Target, a bacterial TROVE domain-containing protein: MLNAYGFEGPVWDAAKKQATNALVEVARRRGRIAYSELVAQITALSLEPHDPRLFHLLGEISSEEDAAGRGMLTAIVVHKFGDMQPGPGFFELAKSRGRNTKDMLACWIAEFNKVHDYWANKRAGT

Starting binder, a nanobody: QVQLVESGGGLVQPGGSLRLSCAASGSTLDFDKIGWYRQAPGEQRESVASMYRDGSTYYADSVKGRFTISRDNAKNTVALQMNSLKPEDTAVYYCHALDRIGGRLYPYWGQGTQVTVSS

Modelled complex:
């Protein structure tokens, strides 16, 4: 059965797990990752860095992590060039989840630090 | 404690030039990012130009080719040379630094300096 983005459910779930695992490892080392670097970690399906389906995948990950109290994990996914911050979709999601996005930079910094504080203080398996 | 103080703003005619300076105290210029934001009335603050720790730079498309960011480590200052100024460049210009200490990001802002481009 295809999901809303045209993929088999198990393929979508496998891609989401790959992305989540990659992001958690980046978060544990207090790092950040470019969209192009993240898509290279997703082998269960083929996504380009600007693919709208990538943004949906990341939105699901961040919504699930935020609901679990761990912060919007995709705050650490940033443009490789330019402002080196998340794209507009991150801020749209942040607003929909109750963040104040009037000052977008402050919103991003708060979430970036929250994600790192959570994961950098966690050991594997906790 | 890190403080950023801007100077060099003022009134200038279209096509003119201004040079903004940002003096840092309480830290060297070894920030993750330091640069300039601007805010026009009723608008969100927008990034204008940035310099990163690795020496790379960023410029907003609206200012490319007209503005140049530079640093002077001996004076502990960052400057924004603004040439070919247009009325749409009118804004309060803020020095901004983003430091990374123990993996956390810490933002610093100056008080702002007004730039007005008008006939």
């Amino acid at each position: 059965m295809l999901n809303a983005y045209g993929f088999e459910g198990p393929v979508w779930d496998a891609a989401k797990k790959q992305a989540t695992n990659a992001l958690v490892e980046v978060a544990r080392r207090r790092g950040r990752i470019a969209y192009s670097e993240l898509v290279a970690q997703i082998t269960a399906l083929s996504l380009e860095p600007h693919d709208p389906r990538l943004f949906h995948l990341l939105g699901e990950i961040s919504s699930e992590e935020d609901a679990a109290g761990r912060g919007m994990l995709t705050a650490i996914v940033v443009h490789k060039f330019g402002d080196m911050q998340p794209g507009p979709g991150f801020f749209e999601l942040a607003k929909s989840r109750g963040r104040n996005t009037k000052d977008m930079l402050a919103c991003w910094i708060a979430e970036f630090n929250k994600v790192h504080d959570y994961w950098a203080n966690k050991r594997a398996g906790t | 404690q890190v403080q950023l103080v801007e100077s060099g703003g003022g009134l200038v005619q279209p096509g003119g030039s201004l040079r903004l300076s940002c003096a840092a105290s309480g830290s060297t210029l070894d920030f993750d990012k330091i640069g300039w934001y601007r805010q026009a009335p009723g608008e969100q603050r927008e990034s204008v130009a940035s310099m990163y720790r690795d020496g790379s730079t960023y410029y907003a498309d609206s200012v490319k080719g007209r503005f140049t960011i530079s640093r002077d480590n001996a004076k502990n200052t960052v400057a924004l040379q603004m040439n070919s100024l247009k009325p749409e460049d009118t804004a309060v210009y803020y020095c901004h630094a983003l430091d990374r200490i123990g993996g956390r990001l810490y933002p610093y802002w100056g008080q702002g300096t007004q730039v007005t481009v008008s006939s």

The site combines a helical face of the target, running from L105 to D117, with loops that carry R30, R32 and G82 to M84. In the starting model, the binder's CDR3 lies against the helix and reaches R30, CDR2 meets the G82 loop, and D32 in CDR1 forms a salt bridge with target R32. Numbering is sequential along each chain, and both chains have a leucine at 105. All structures and binding effects are computed, and none has been tested by experiment. Each variant is compared with its parent, the best design up to that point.

R100E, in CDR3, is predicted to bind far better. The original arginine hydrogen-bonds to the backbone of target R30 but holds its positive charge close to target R32. Glutamate forms a salt bridge with R32, which probably turns a repulsion into an attraction. The backbone of binder G103 also gains a hydrogen bond to target H116. This variant becomes the parent.

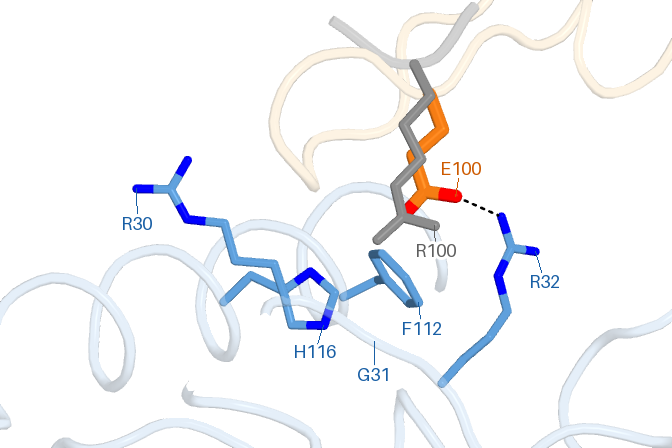
R100E beside target R30, R32, F112 and H116, with the old side chain in gray, the new one in orange and target residues in blue. Each close-up shows one of several predicted models, with close polar atoms joined by dashes; the text goes by what most predictions agree on, which may be fewer bonds.

D32E, in CDR1, is predicted to be neutral and is not kept. Either acid forms the salt bridge with target R32, suggesting that this pairing tolerates an extra methylene. New packing between binder L98 and target W108 brings no evident advantage.

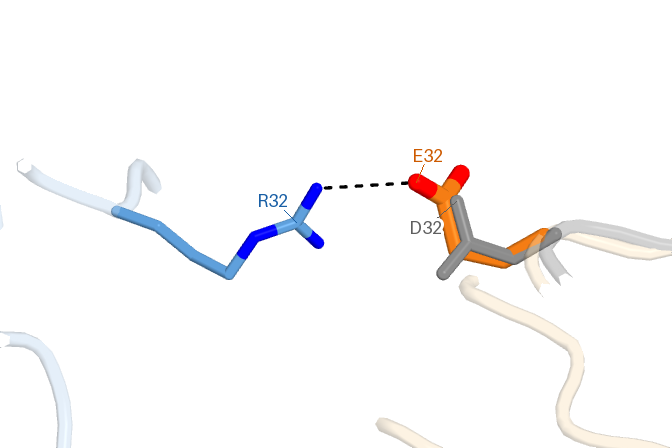
Binder substitution D32E with target R32.

With G102R in CDR3, predicted binding is essentially unchanged, and the parent stands. Glycine and arginine both hydrogen-bond to target R30 through their backbone, so the added side chain appears to contribute little.

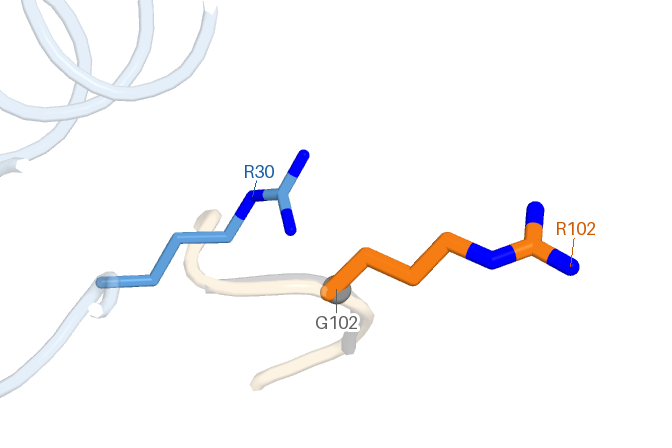
G102R shown with target R30.

Y58V, in CDR2, is expected to hurt and is dropped. Valine still rests against target G82, as the tyrosine does, but framework residue Y37 loses its packing on target L105. The short, branched side chain may fit this loop less well or shift the binder slightly.

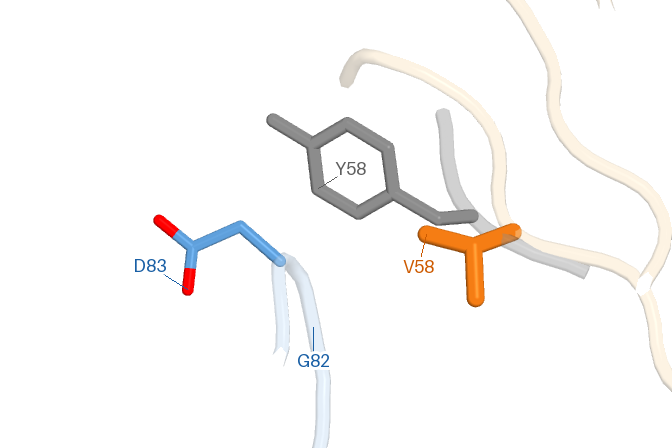
Y58V with target G82 and D83.

Combining E100R, G102N and R104K in CDR3 makes the modelled interaction much weaker, and the set is rejected. R100 again places like charge beside target R32 in place of the salt bridge. N102 only grazes target R30, and the bond from binder G103 to target H116 disappears. K104 keeps the salt bridge to target D117 and the packing on N113, though not the arginine's packing on D117. The reversal at 100 is the likeliest cause, given the effect of R100E alone.

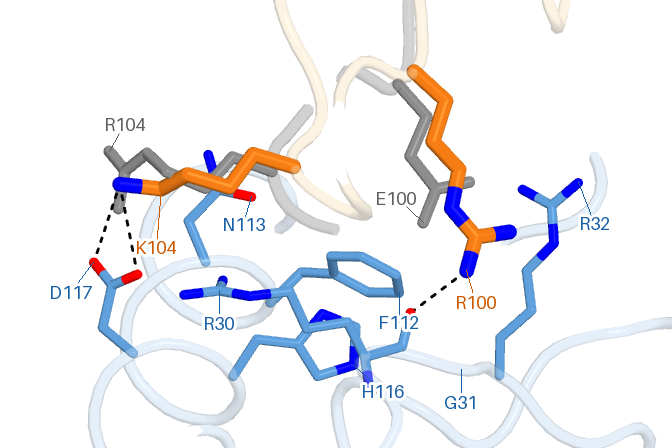
E100R and R104K with target residues including R30, R32, N113 and D117.

The variant carrying Y52W, Y58R and R104K is predicted to bind far worse and is discarded. In the parent, Y52 hydrogen-bonds to the backbone of target G82 and lies against M84, Y58 rests on G82, and R104 pairs with target D117. The variant cannot be placed reliably on the target, so its contacts are unknown and no single substitution can be blamed.

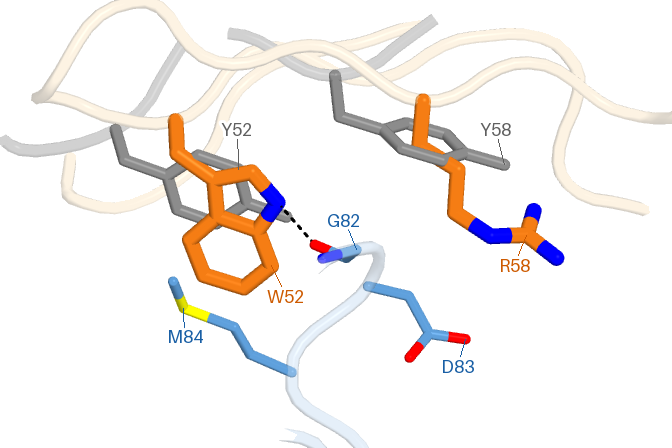
Y52W and Y58R with target G82, D83 and M84.

K33E, in CDR1, leaves predicted binding about the same and is not adopted here. The lysine only brushes target Q85, and the glutamate has no persistent partner, consistent with a position at the edge of the interface.

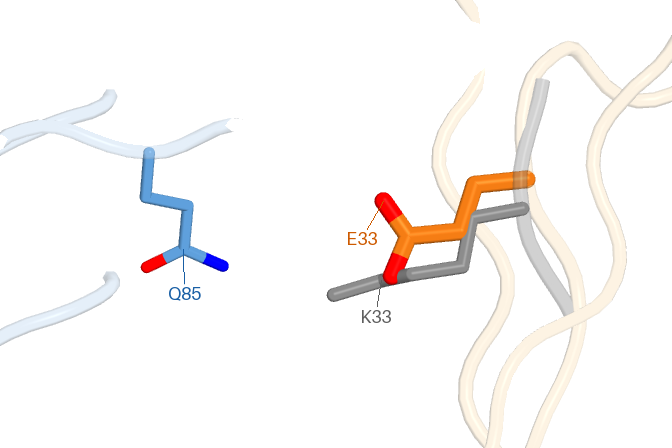
K33E shown with target Q85.

G103L, in CDR3, is predicted to be strongly deleterious, so the glycine stays. Its backbone hydrogen-bonds to target H116 in the parent, whereas the leucine variant has no dependable bound arrangement. A bulky side chain may lack room here, or the loop may need a backbone shape that glycine adopts most easily.

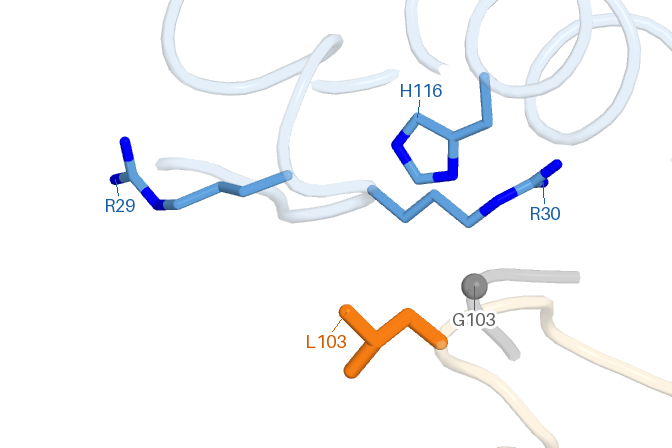
G103L with target R29, R30 and H116.

With T28I, Y58G and P107Q together, predicted binding is much stronger. Position 28, in CDR1, has no lasting target contact as either residue, and G58 gives up the tyrosine's packing on target G82. In CDR3, Q107 lies against target L105 as well as I109, where proline reaches only I109. Binder Y52 now packs against target G82 and D83, and E100 against target F112. Meanwhile, binder Y37 and H96 leave target L105, and Q44 loses its hydrogen bond to the backbone of target K102.

The binder appears to resettle, relying less on its framework. No substitution is isolated, and the earlier Y58V result cautions against assuming that a smaller residue at 58 helps by itself. All three pass into the new parent.

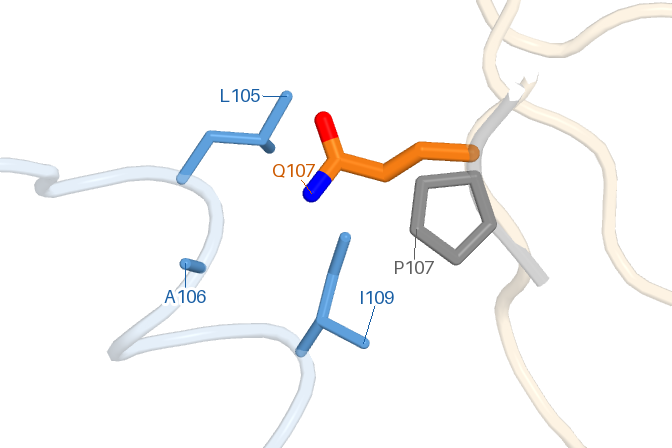
P107Q with target L105, A106 and I109.

The modelled interaction gets far weaker with D32I, D54Q and L105D, and none is retained. The parent uses D32 to pair with target R32 and D54 to hydrogen-bond to the backbone of target G82. Its L105 sits against target W108, I109 and F112, with a backbone hydrogen bond to N113. The variant's placement is too uncertain to show contacts. An aspartate would be poorly suited to that hydrophobic patch, but the other two changes could also contribute.

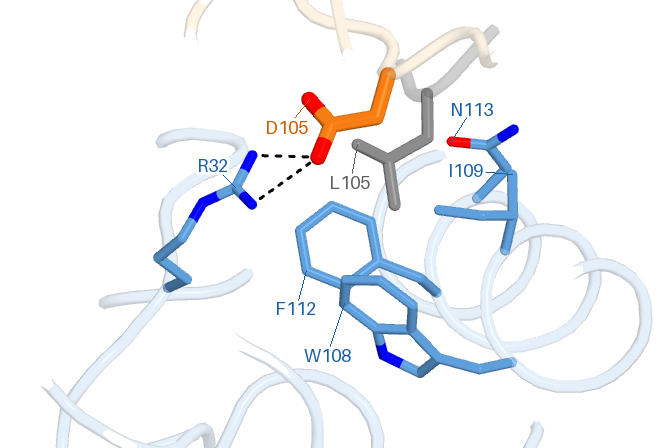
Binder substitution L105D with target residues including W108, I109, F112 and N113.

R53Y, S56G and G103S are jointly expected to hurt a great deal and are not carried forward. The two CDR2 substitutions remove only glancing contacts with target M84 and G82. S103 keeps the backbone bond to target H116 and presses against R30, while binder E100 comes away from target F112 and Q107 from target L105. New packing by binder Y37 and H96 on target L105, and by L98 on W108, evidently does not compensate. G103L makes the serine a suspect, although its effect is not separated here.

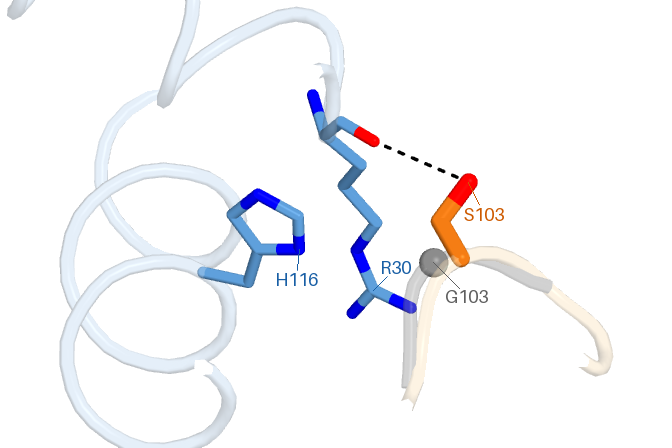
G103S with target R30 and H116.

E100Q is predicted to bind much worse, leaving the parent in place. Glutamine still packs on target F112 and hydrogen-bonds to both R32 and the backbone of R30, and binder Q44 regains its bond to target K102. The salt bridge, however, is gone. Because the two side chains are nearly the same shape, the negative charge itself appears to be what matters.

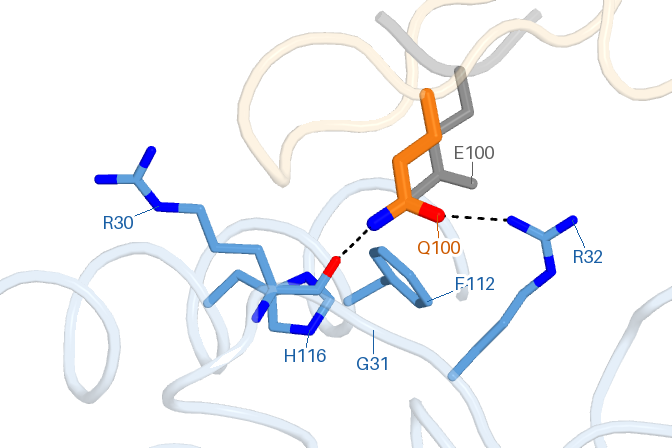
E100Q with target R30, R32, F112 and H116.

For D54I, in CDR2, predicted binding is weaker, and the aspartate is kept. It hydrogen-bonds to the backbone of target G82, which an isoleucine side chain cannot do. Isoleucine only skims target F81 and G82, apparently gaining too little packing to replace the polar contact.

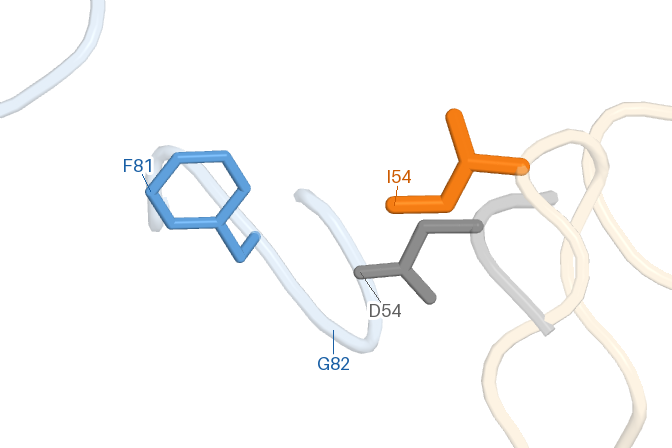
D54I with target F81 and G82.

G103N makes the modelled interaction much weaker and is rejected. Like serine, asparagine preserves the backbone bond to target H116 and lies against R30, and again binder E100 loses target F112 and Q107 loses target L105. Binder R104 also comes close to the like charge of target R30. Together with the leucine and serine variants, this suggests that a side chain at 103 disturbs the fit of CDR3 even when the hydrogen bond survives.

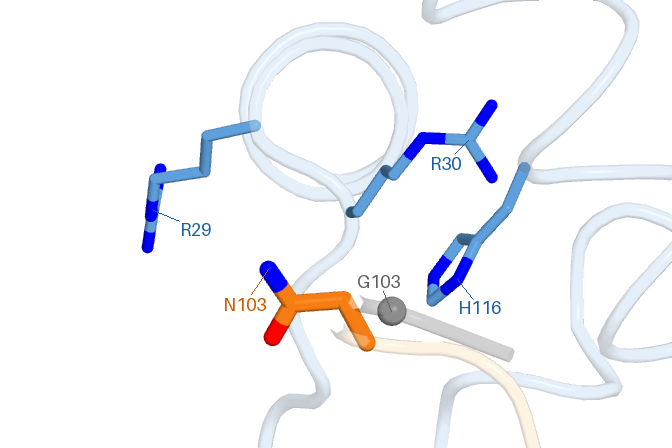
G103N with target R29, R30 and H116.

The combination of D32G, S56N and L105S is predicted to be strongly deleterious and is set aside. It removes the acid that pairs with target R32 and the leucine that covers target W108, I109 and F112, while S56 has only a marginal contact with G82 to lose. No reliable complex emerges. Positions 32 and 105 again change together, so their shares of the effect remain unresolved.

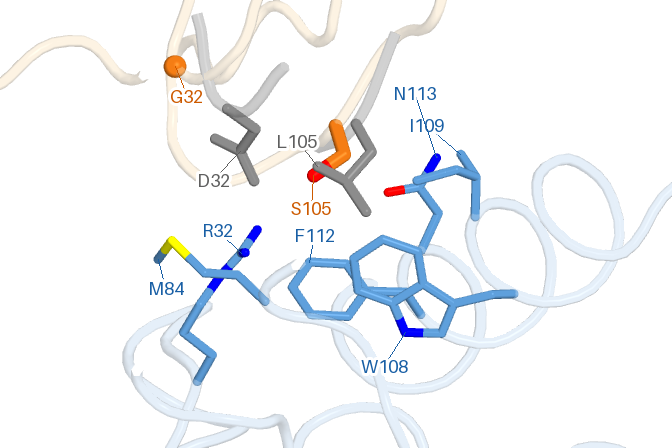
Binder substitutions L105S and D32G with target residues including R32, W108, I109 and F112.

K33E, now made on the parent that carries T28I, Y58G and P107Q, is predicted to be beneficial and gives the new parent. Here the lysine lightly touches target L105, and the glutamate again has no persistent partner, so the contacts do not explain the gain. The different outcome from the earlier test suggests that the effect depends on the rest of the binder.

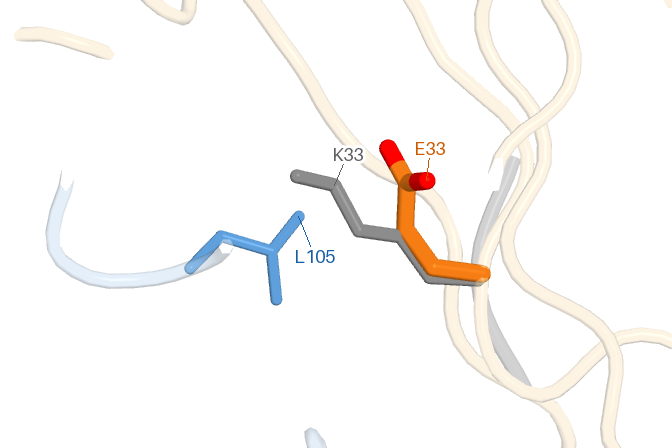
K33E shown with target L105.

R104Y, in CDR3, makes little difference to predicted binding and is not taken up. Tyrosine keeps the packing on target N113 and exchanges the salt bridge with D117 for a hydrogen bond and packing, while binder E100 loses contact with target F112. Unlike position 100, this position seems able to do without its charge.

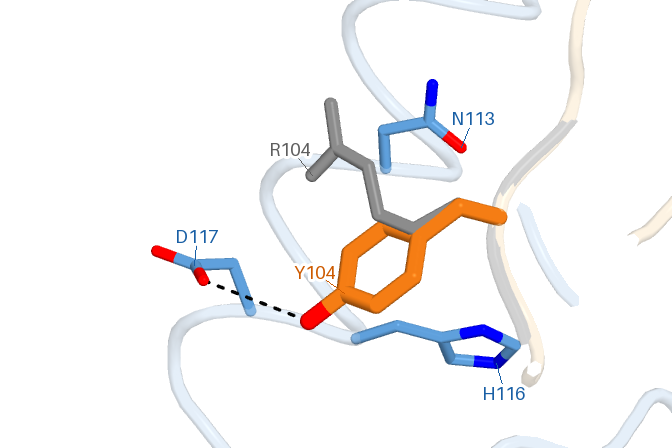
R104Y with target N113, H116 and D117.

S56T, in CDR2, is expected neither to help nor to hurt, and the serine remains. Both residues only graze target G82, so the extra methyl group probably has little to act on.

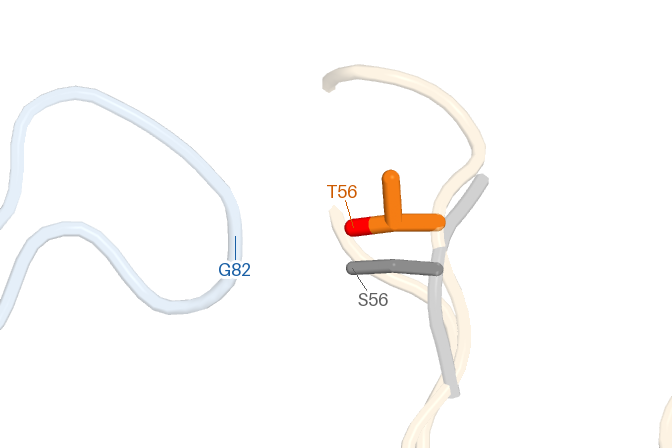
S56T shown with target G82.

The best design overall carries T28I, K33E, Y58G, R100E and P107Q. It is predicted to bind far better than the starting nanobody, and its interface is modelled with confidence.

Final binder: QVQLVESGGGLVQPGGSLRLSCAASGSILDFDEIGWYRQAPGEQRESVASMYRDGSTGYADSVKGRFTISRDNAKNTVALQMNSLKPEDTAVYYCHALDEIGGRLYQYWGQGTQVTVSS

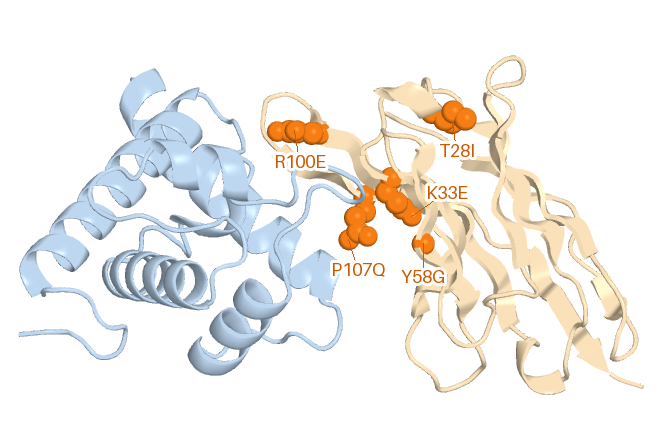
The whole final complex, with the target in pale blue, the binder in pale orange and side chains that differ from the start as orange spheres.

The predictions favor a binder that meets target R32 with negative charge: glutamate at 100, supported by aspartate or glutamate at 32. They favor glycine at 103, whose backbone bonds to target H116, and a hydrogen-bonding residue such as aspartate at 54 for the backbone of target G82, with Y52 and R53 packing along the same loop. The helix's hydrophobic face is covered by binder L105 on W108, I109 and F112, assisted by L98 and Q107. A nonpolar side chain at binder 105 looks appropriate, although it is never varied alone. Position 104 can reach target D117 with arginine or tyrosine. Glutamate at 33 is favored only alongside I28, G58 and Q107, which are themselves supported only as a set. The predictions argue against arginine or glutamine at 100, added side chains at 103, isoleucine at 54, valine in place of tyrosine at 58, and stripping the acid at 32 and the leucine at 105 together.